Biochemist: The target is an antibiotic biosynthesis monooxygenase from Acetobacteraceae. Its sequence, possibly just one domain, is: MAGELTVIAELSIPPENREKFLEMCAYDSKHSNADEPDCHSFDVMTSNEDPNLIVLVEIYRDQAAFDVHLKTPHFQKFAEAVKTLGAKENNVRFFTRTAP

The starting nanobody is: QVQLVESGGGLVQAGGSLRLSCAASGFTSSIKIMGWYRQAPGKEREFVAAILVISGGTYYADSVKGRFTISRDNAKNTVYLQMNSLKPEDTAVYYCAVLNLFSRIYSGDASYWGQGTQVTVSS

Predicted structure:
């Protein structure tokens, strides 16, 4: 929808922790879609060029909806996993959807 | 040369107010979250307040909610902590922090820390 907030996060993961990290990404995605009415989508993607590069593409109704997401128990559990599994937050960027 | 410089600490009577400032410099990537943490003698460092730089969205520890206000200067990488209705239990060294988005804000998983500024609230 026009005016939605898109969040694109890029993370690198040590190879030995990749599978567990993907489970935690899926956990965050599942609960975001199920428990947050204003999370419109939460996609977990792996790079075809670097298997240890993970991208999250998240779409929220607006900035307030994203602020709610950051306070959820599933986000807090995911943030714990980022630290304990040694994930590196390479970049997080914010966009306003203008099309479709 | 990333730097976080706190200022504005001091001695104040219970019920009084102080305003802390933190100026960030030397960052090469955009700052996502800035926050304030505090540590009293013999205690673990605890979360006080944080602000999402892009949105202005704010977070507060329950113990300070309604009394403290975090804000950011739009023209600078500077955050402020307005502390009202101060209590003796607010006595601590207050640290400015910069965090990644996927940091555990409440646990203080900061990427960078300031040197701290002392706040002392006498009864």
């Amino acid at each position: 929808m026009a005016g939605e907030l898109t969040v694109i996060a890029e993370l690198s993961i040590p190879p030995e922790n990749r599978e567990k990290f993907l489970e935690m990404c899926a956990y965050d995605s599942k609960h975001s879609n199920a428990d947050e009415p204003d999370c419109h989508s939460f996609d977990v993607m792996t790079s075809n060029e670097d298997p240890n590069l993970i991208v999250l593409v998240e779409i929220y109704r607006d900035q307030a909806a994203f602020d709610v997401h950051l306070k959820t128990p599933h986000f807090q559990k995911f943030a714990e996993a980022v630290k304990t599994l040694g994930a590196k937050e390479n970049n997080v960027r914010f966009f306003t959807r203008t099309a479709p | 040369q990333v730097q976080l410089v706190e200022s504005g600490g001091g001695l104040v009577q219970a019920g009084g107010s102080l305003r802390l400032s933190c100026a960030a410099s030397g960052f090469t990537s955009s700052i996502k979250i800035m926050g304030w943490y505090r540590q009293a003698p013999g205690k673990e460092r605890e979360f006080v307040a944080a602000i999402l730089v892009i949105s202005g969205g704010t977070y507060y520890a329950d113990s300070v909610k309604g009394r403290f206000t975090i804000s950011r200067d739009n023209a600078k990488n500077t955050v402020y902590l307005q502390m009202n209705s101060l209590k003796p239990e607010d006595t601590a060294v207050y640290y400015c922090a910069v965090l990644n988005l996927f940091s555990r804000i409440y646990s203080g998983d900061a990427s960078y820390w300031g040197q701290g500024t002392q706040v002392t609230v006498s009864s």

Where does it sit?

Structural biologist: Between helices and strands, on a hydrophobic patch with charged residues around it. Numbering each chain sequentially, without an antibody scheme, the binder's CDR3 places L101 and F102 among target residues including F66, F75, F78 and V92. CDR2 meets the target's Q63, L70 and K71. All structures and outcomes here are model predictions, untested by experiment.

Biochemist: In the binder, Y to N at position 59 with D to E at position 109: good idea or bad?

Structural biologist: Bad idea; predicted binding drops. In CDR2, Y59 rests against the target's L70 and K71, whereas asparagine only grazes K71. In CDR3, E109 keeps the salt bridge to target K83. The lost ring is a suspect, but either substitution could contribute.

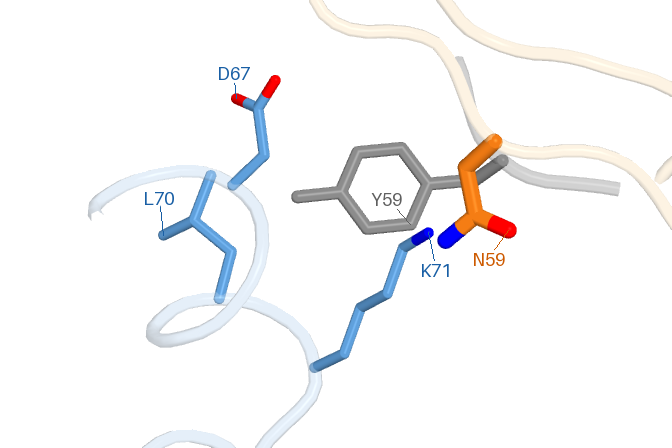
Y to N at position 59 near D67, L70 and K71, with the old side chain gray, the new one orange and target residues blue. In every panel, a dashed line is a polar contact in that particular model; only those that persist from model to model count as bonds in the text.

Biochemist: Does D to E at position 109 alone hold the target more firmly than the working design, still our starting sequence?

Structural biologist: No, less firmly, the model says. D109 pairs with target K83, while the longer glutamate cannot be placed reliably. Keeping the charge is apparently not enough.

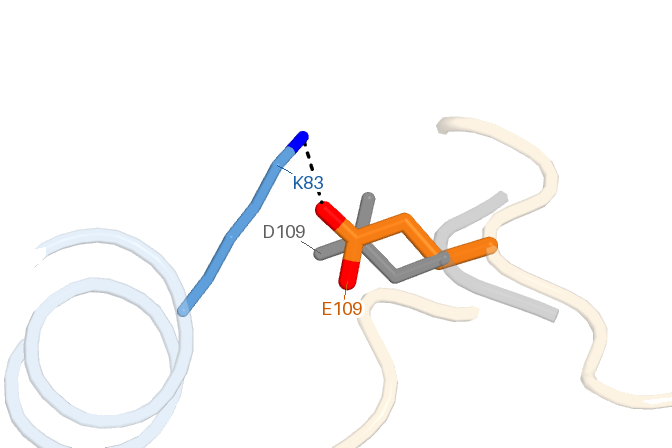
D to E at position 109 beside target K83.

Biochemist: Is the mutant with Y to G at position 59 expected to bind worse?

Structural biologist: Yes, worse. Glycine gives up the contacts with target L70 and K71, and binder R104 trades target A79 for K83. The ring probably provides useful cover for that helix.

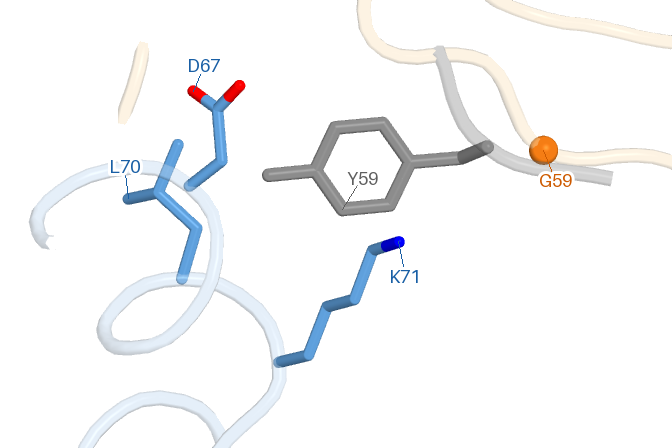
Y to G at position 59 near target D67, L70 and K71.

Biochemist: S to L at position 103, in CDR3: good or bad?

Structural biologist: Bad; computed affinity falls. Serine only brushes target F75 and A79, while leucine presses against F75, V82 and E89. But the pose shifts. Despite a new salt bridge from binder D62 to target K71, contacts with target V92 and L70 are lost. The added bulk may displace the binder.

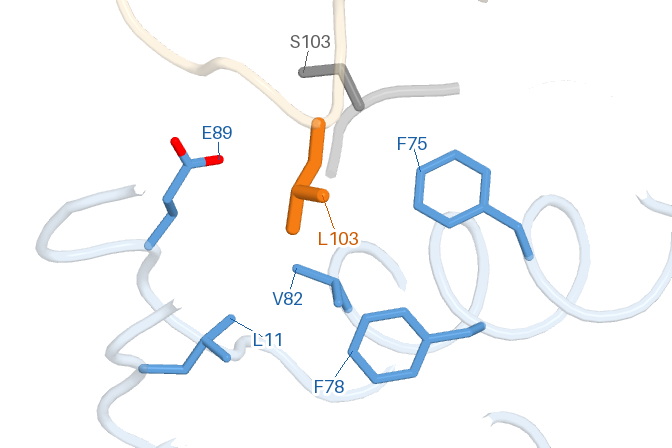
S to L at position 103 among target F75, V82 and E89.

Biochemist: Do Y to R at position 59 and L to F at position 101 give a firmer hold?

Structural biologist: No, a looser one is predicted. Y59 normally covers target L70 and K71, and L101 fits against F66, V92 and F94. Neither replacement can be positioned with confidence, so the cause is unresolved.

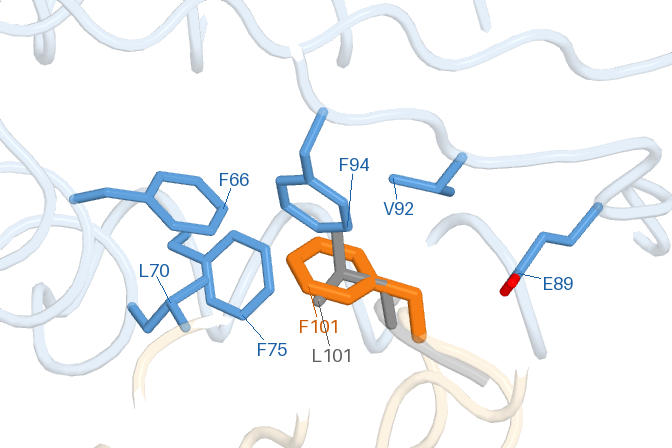
L to F at position 101 near target F66, V92 and F94.

Biochemist: Will F to Y at position 102 with D to W at position 109 bind worse?

Structural biologist: Yes, worse in the prediction. Tyrosine stays in the target's pocket, gaining A79 but losing L56 and V92. Tryptophan touches target K83 but cannot form a salt bridge. This mutant alone cannot separate the effects.

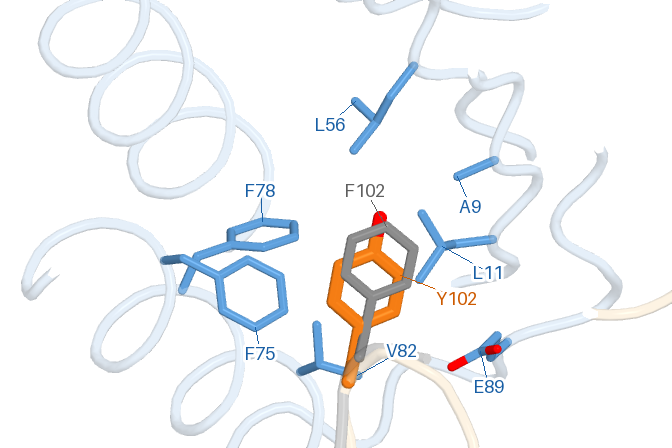
F to Y at position 102 among target A9, F75 and F78.

Biochemist: S to L at position 55 plus F to L at position 102: a good idea?

Structural biologist: A bad one; predicted binding drops sharply. Leucine cannot make S55's side-chain hydrogen bond to target Q63, and is smaller than the ring lying against target F75 and F78. Either could matter, and the mutant's pose is uncertain.

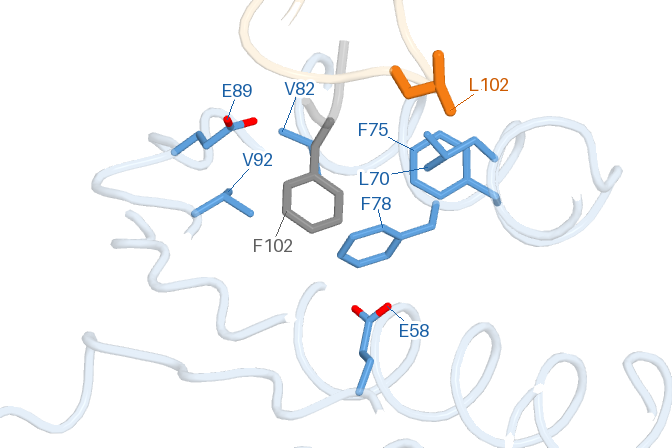
F to L at position 102, laid onto the earlier pose near target F75, F78 and V92.

Biochemist: I'm curious whether K to R at position 32 with N to G at position 100 tightens the hold.

Structural biologist: No, the modelled hold weakens. In CDR1, K32 hydrogen-bonds to the backbone of target V92. Arginine bonds to the N90 backbone instead and adds a salt bridge with E89. Glycine nearly abandons N100's contact with target E89 and may loosen CDR3. The new bridge does not rescue the pair.

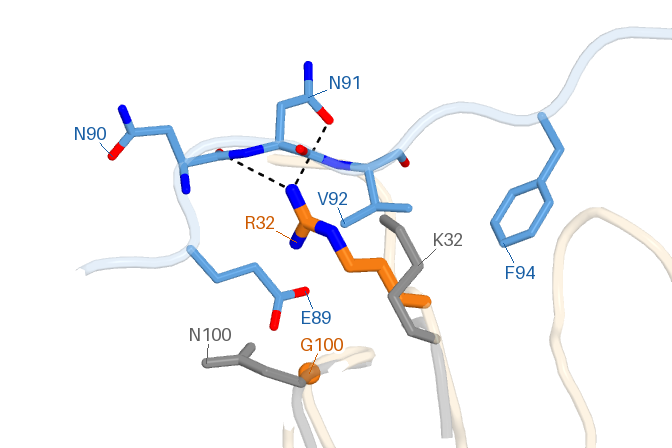
K to R at position 32 and N to G at position 100 near target E89, N90 and V92.

Biochemist: Does L to F at position 101 bind worse on its own?

Structural biologist: Yes, it is predicted to. Phenylalanine keeps leucine's contacts, including the backbone hydrogen bond to target E89, and also reaches L70 and F75. Those contacts don't explain the decline.

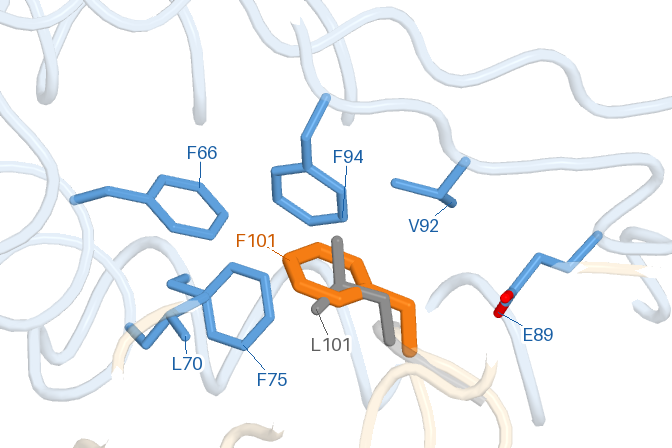
L to F at position 101 among target F66, L70, F75 and V92.

Biochemist: And L to I at position 101, good or bad?

Structural biologist: Bad; computed binding falls steeply. Leucine's fit against target F66, V92 and F94 gives way to an uncertain placement. Isoleucine branches closer to the backbone, so shape seems to matter beyond hydrophobicity.

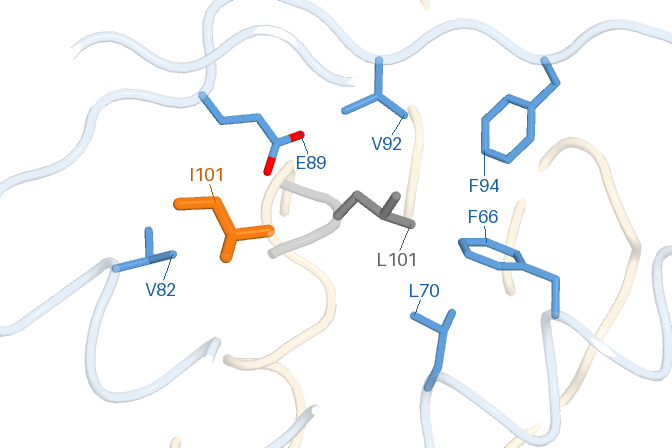
L to I at position 101, laid onto the earlier pose near target F66, V92 and F94.

Biochemist: Does F to Y at position 102 by itself leave the target more firmly bound?

Structural biologist: Yes, more firmly, by prediction. The ring loses target L11 but stays against A9, F75, F78 and V92, and gains a hydrogen bond to E58. Its hydroxyl plausibly satisfies a polar group in a greasy pocket. This also points to W109 as the earlier pair's liability. Y102 joins the working design.

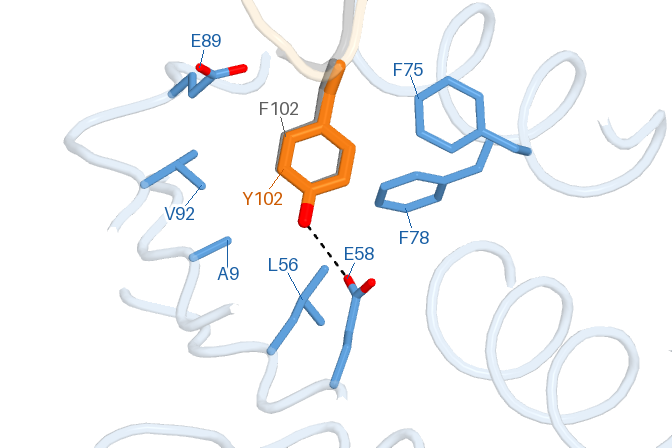
F to Y at position 102 with target E58, F75 and F78.

Biochemist: Is L to D at position 101 with Y to F at position 106 going to bind worse?

Structural biologist: Yes, far worse in the model, with no dependable pose. L101 lies against target F66 and V92, while Y106 just skims Q76. Burying a charge near target E89 looks the likelier problem, though it isn't isolated.

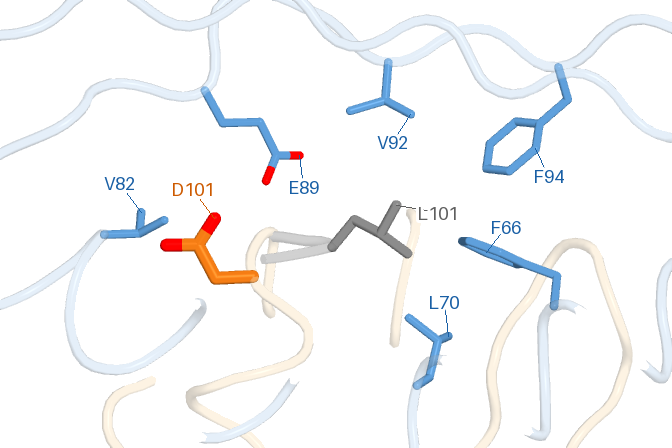
L to D at position 101, laid onto the earlier pose near target F66, E89 and V92.

Biochemist: N to I at position 100: good idea or bad?

Structural biologist: Bad idea; predicted affinity plunges. Asparagine sits against target E89, and isoleucine's placement is unclear. A branched, nonpolar side chain may suit neither that charged neighbor nor the loop's shape.

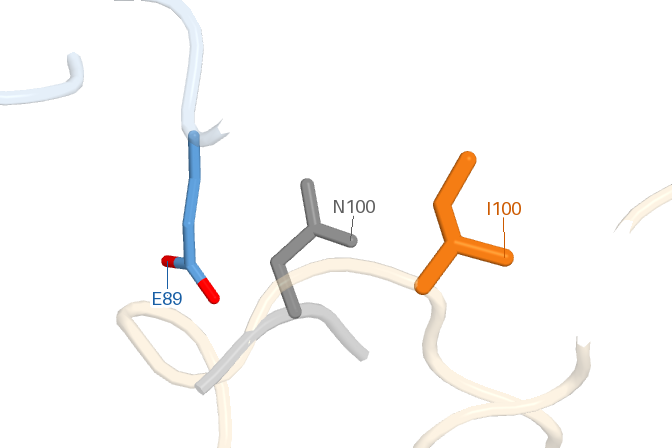
N to I at position 100 beside target E89.

Biochemist: Does G to R at position 57, in CDR2, firm things up?

Structural biologist: No, the expected hold is much weaker. Glycine lightly contacts target D67, but arginine yields no trustworthy pose despite its complementary charge. Perhaps the loop needs glycine's small size or backbone freedom.

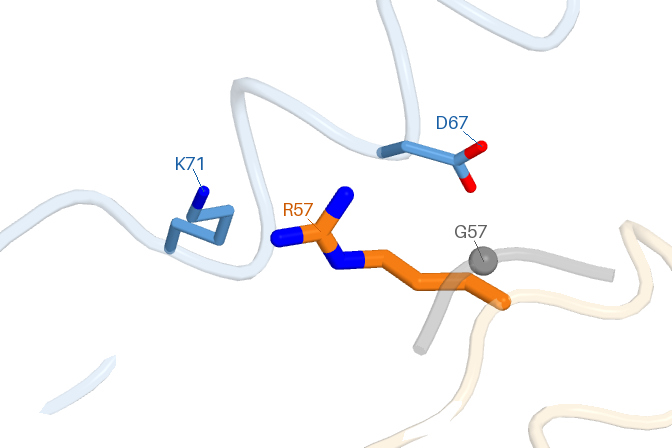
G to R at position 57 near target D67 and K71.

Biochemist: Will I to R at position 54 with S to K at position 107 bind worse?

Structural biologist: No, far better, the model predicts. In CDR2, R54 keeps isoleucine's contact with target F94 and adds a hydrogen bond to Q63, as suits a long chain with a polar tip. In CDR3, position 107 makes no lasting contact before or after, and Y102 loses some packing. R54 offers the visible explanation, but neither substitution is tested alone. Both enter the working design.

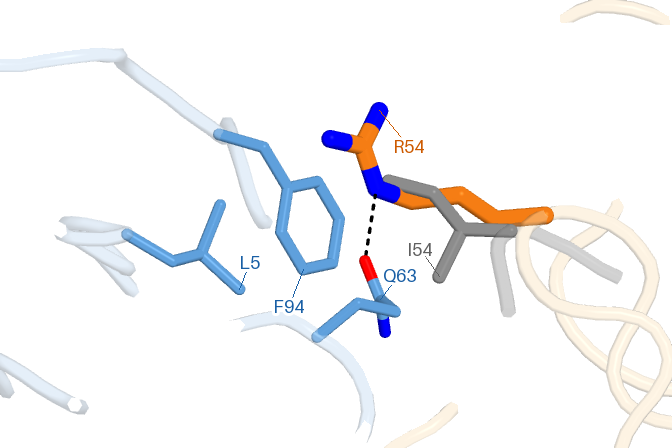
I to R at position 54 with target L5, Q63 and F94.

Biochemist: S to R at position 30 and S to A at position 103: good or bad?

Structural biologist: Neither, really. Predicted binding holds steady. Unlike serine, R30 reaches from CDR1 to touch target N91 and hydrogen-bond to the N90 backbone, but nearby R93 may repel it. A103 remains peripheral, brushing target A79. Neither is kept.

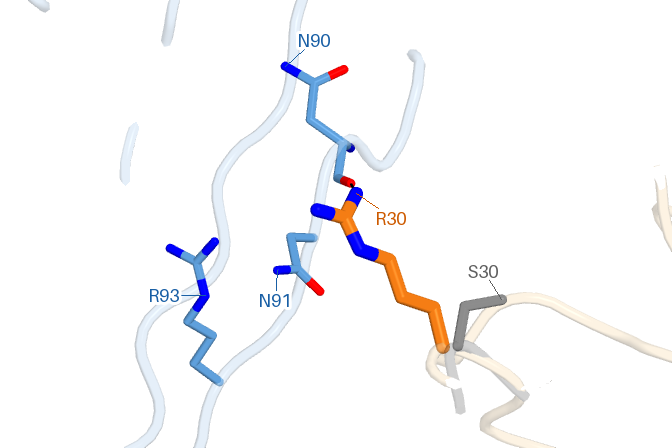
S to R at position 30 near target N90, N91 and R93.

Biochemist: Does Y to W at position 102 hold the target more firmly?

Structural biologist: No, much less firmly in the prediction. Tryptophan loses target A9, F75, F78 and the E58 hydrogen bond, lying against F66, L70 and V92 instead. Binder K32 also loses its bond to V92. The double ring is probably too large for the pocket.

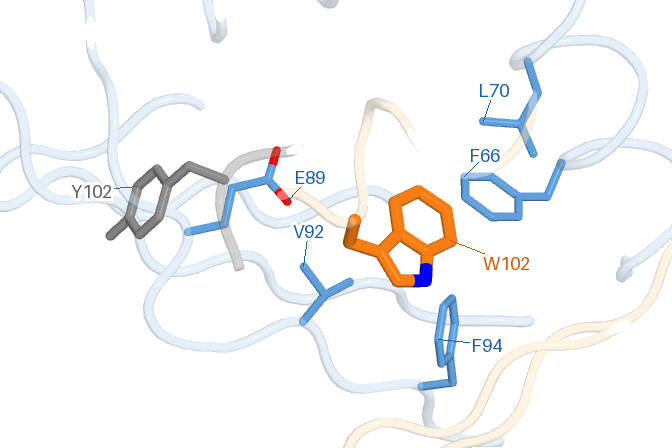
Y to W at position 102 near target F66, L70 and V92, with the old binder laid onto the new pose.

Biochemist: Which design comes out best overall?

Structural biologist: The one carrying R54, Y102 and K107, predicted to bind far better than the start, with a confidently modelled interface: QVQLVESGGGLVQAGGSLRLSCAASGFTSSIKIMGWYRQAPGKEREFVAAILVRSGGTYYADSVKGRFTISRDNAKNTVYLQMNSLKPEDTAVYYCAVLNLYSRIYKGDASYWGQGTQVTVSS

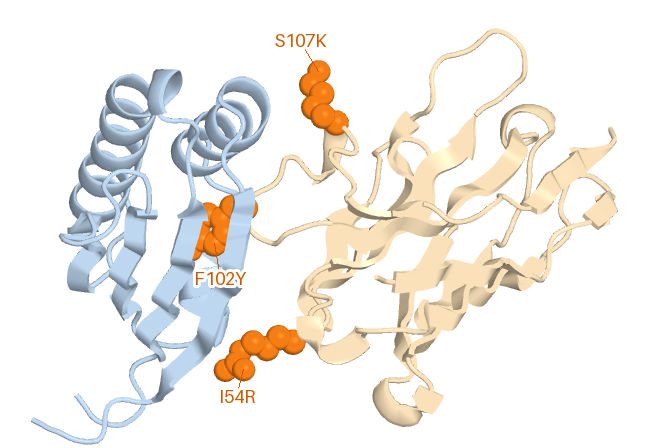
The final complex, with the target pale blue, the binder pale orange and side chains that differ from the start as orange spheres.

Biochemist: So what does this target want from a binder?

Structural biologist: The predictions favor a precisely shaped CDR3: leucine at position 101 against target F66 and V92, and tyrosine at 102 between F75 and F78, reaching E58. Both make backbone hydrogen bonds to target E89. Around them, the preference is for asparagine at 100, a small residue at 103 and aspartate at 109 beside target K83.

In CDR2, they favor tyrosine at 59 against target K71, glycine at 57 and arginine at 54 bridging Q63 and F94, the last supported only together with K107. Binder K32 and S55 supply further hydrogen bonds.

They disfavor added bulk at 57, 101 or 103, tryptophan at 102, isoleucine at 100 or 101, and stripping the ring from 59. Extra contacts alone do not ensure better predicted binding.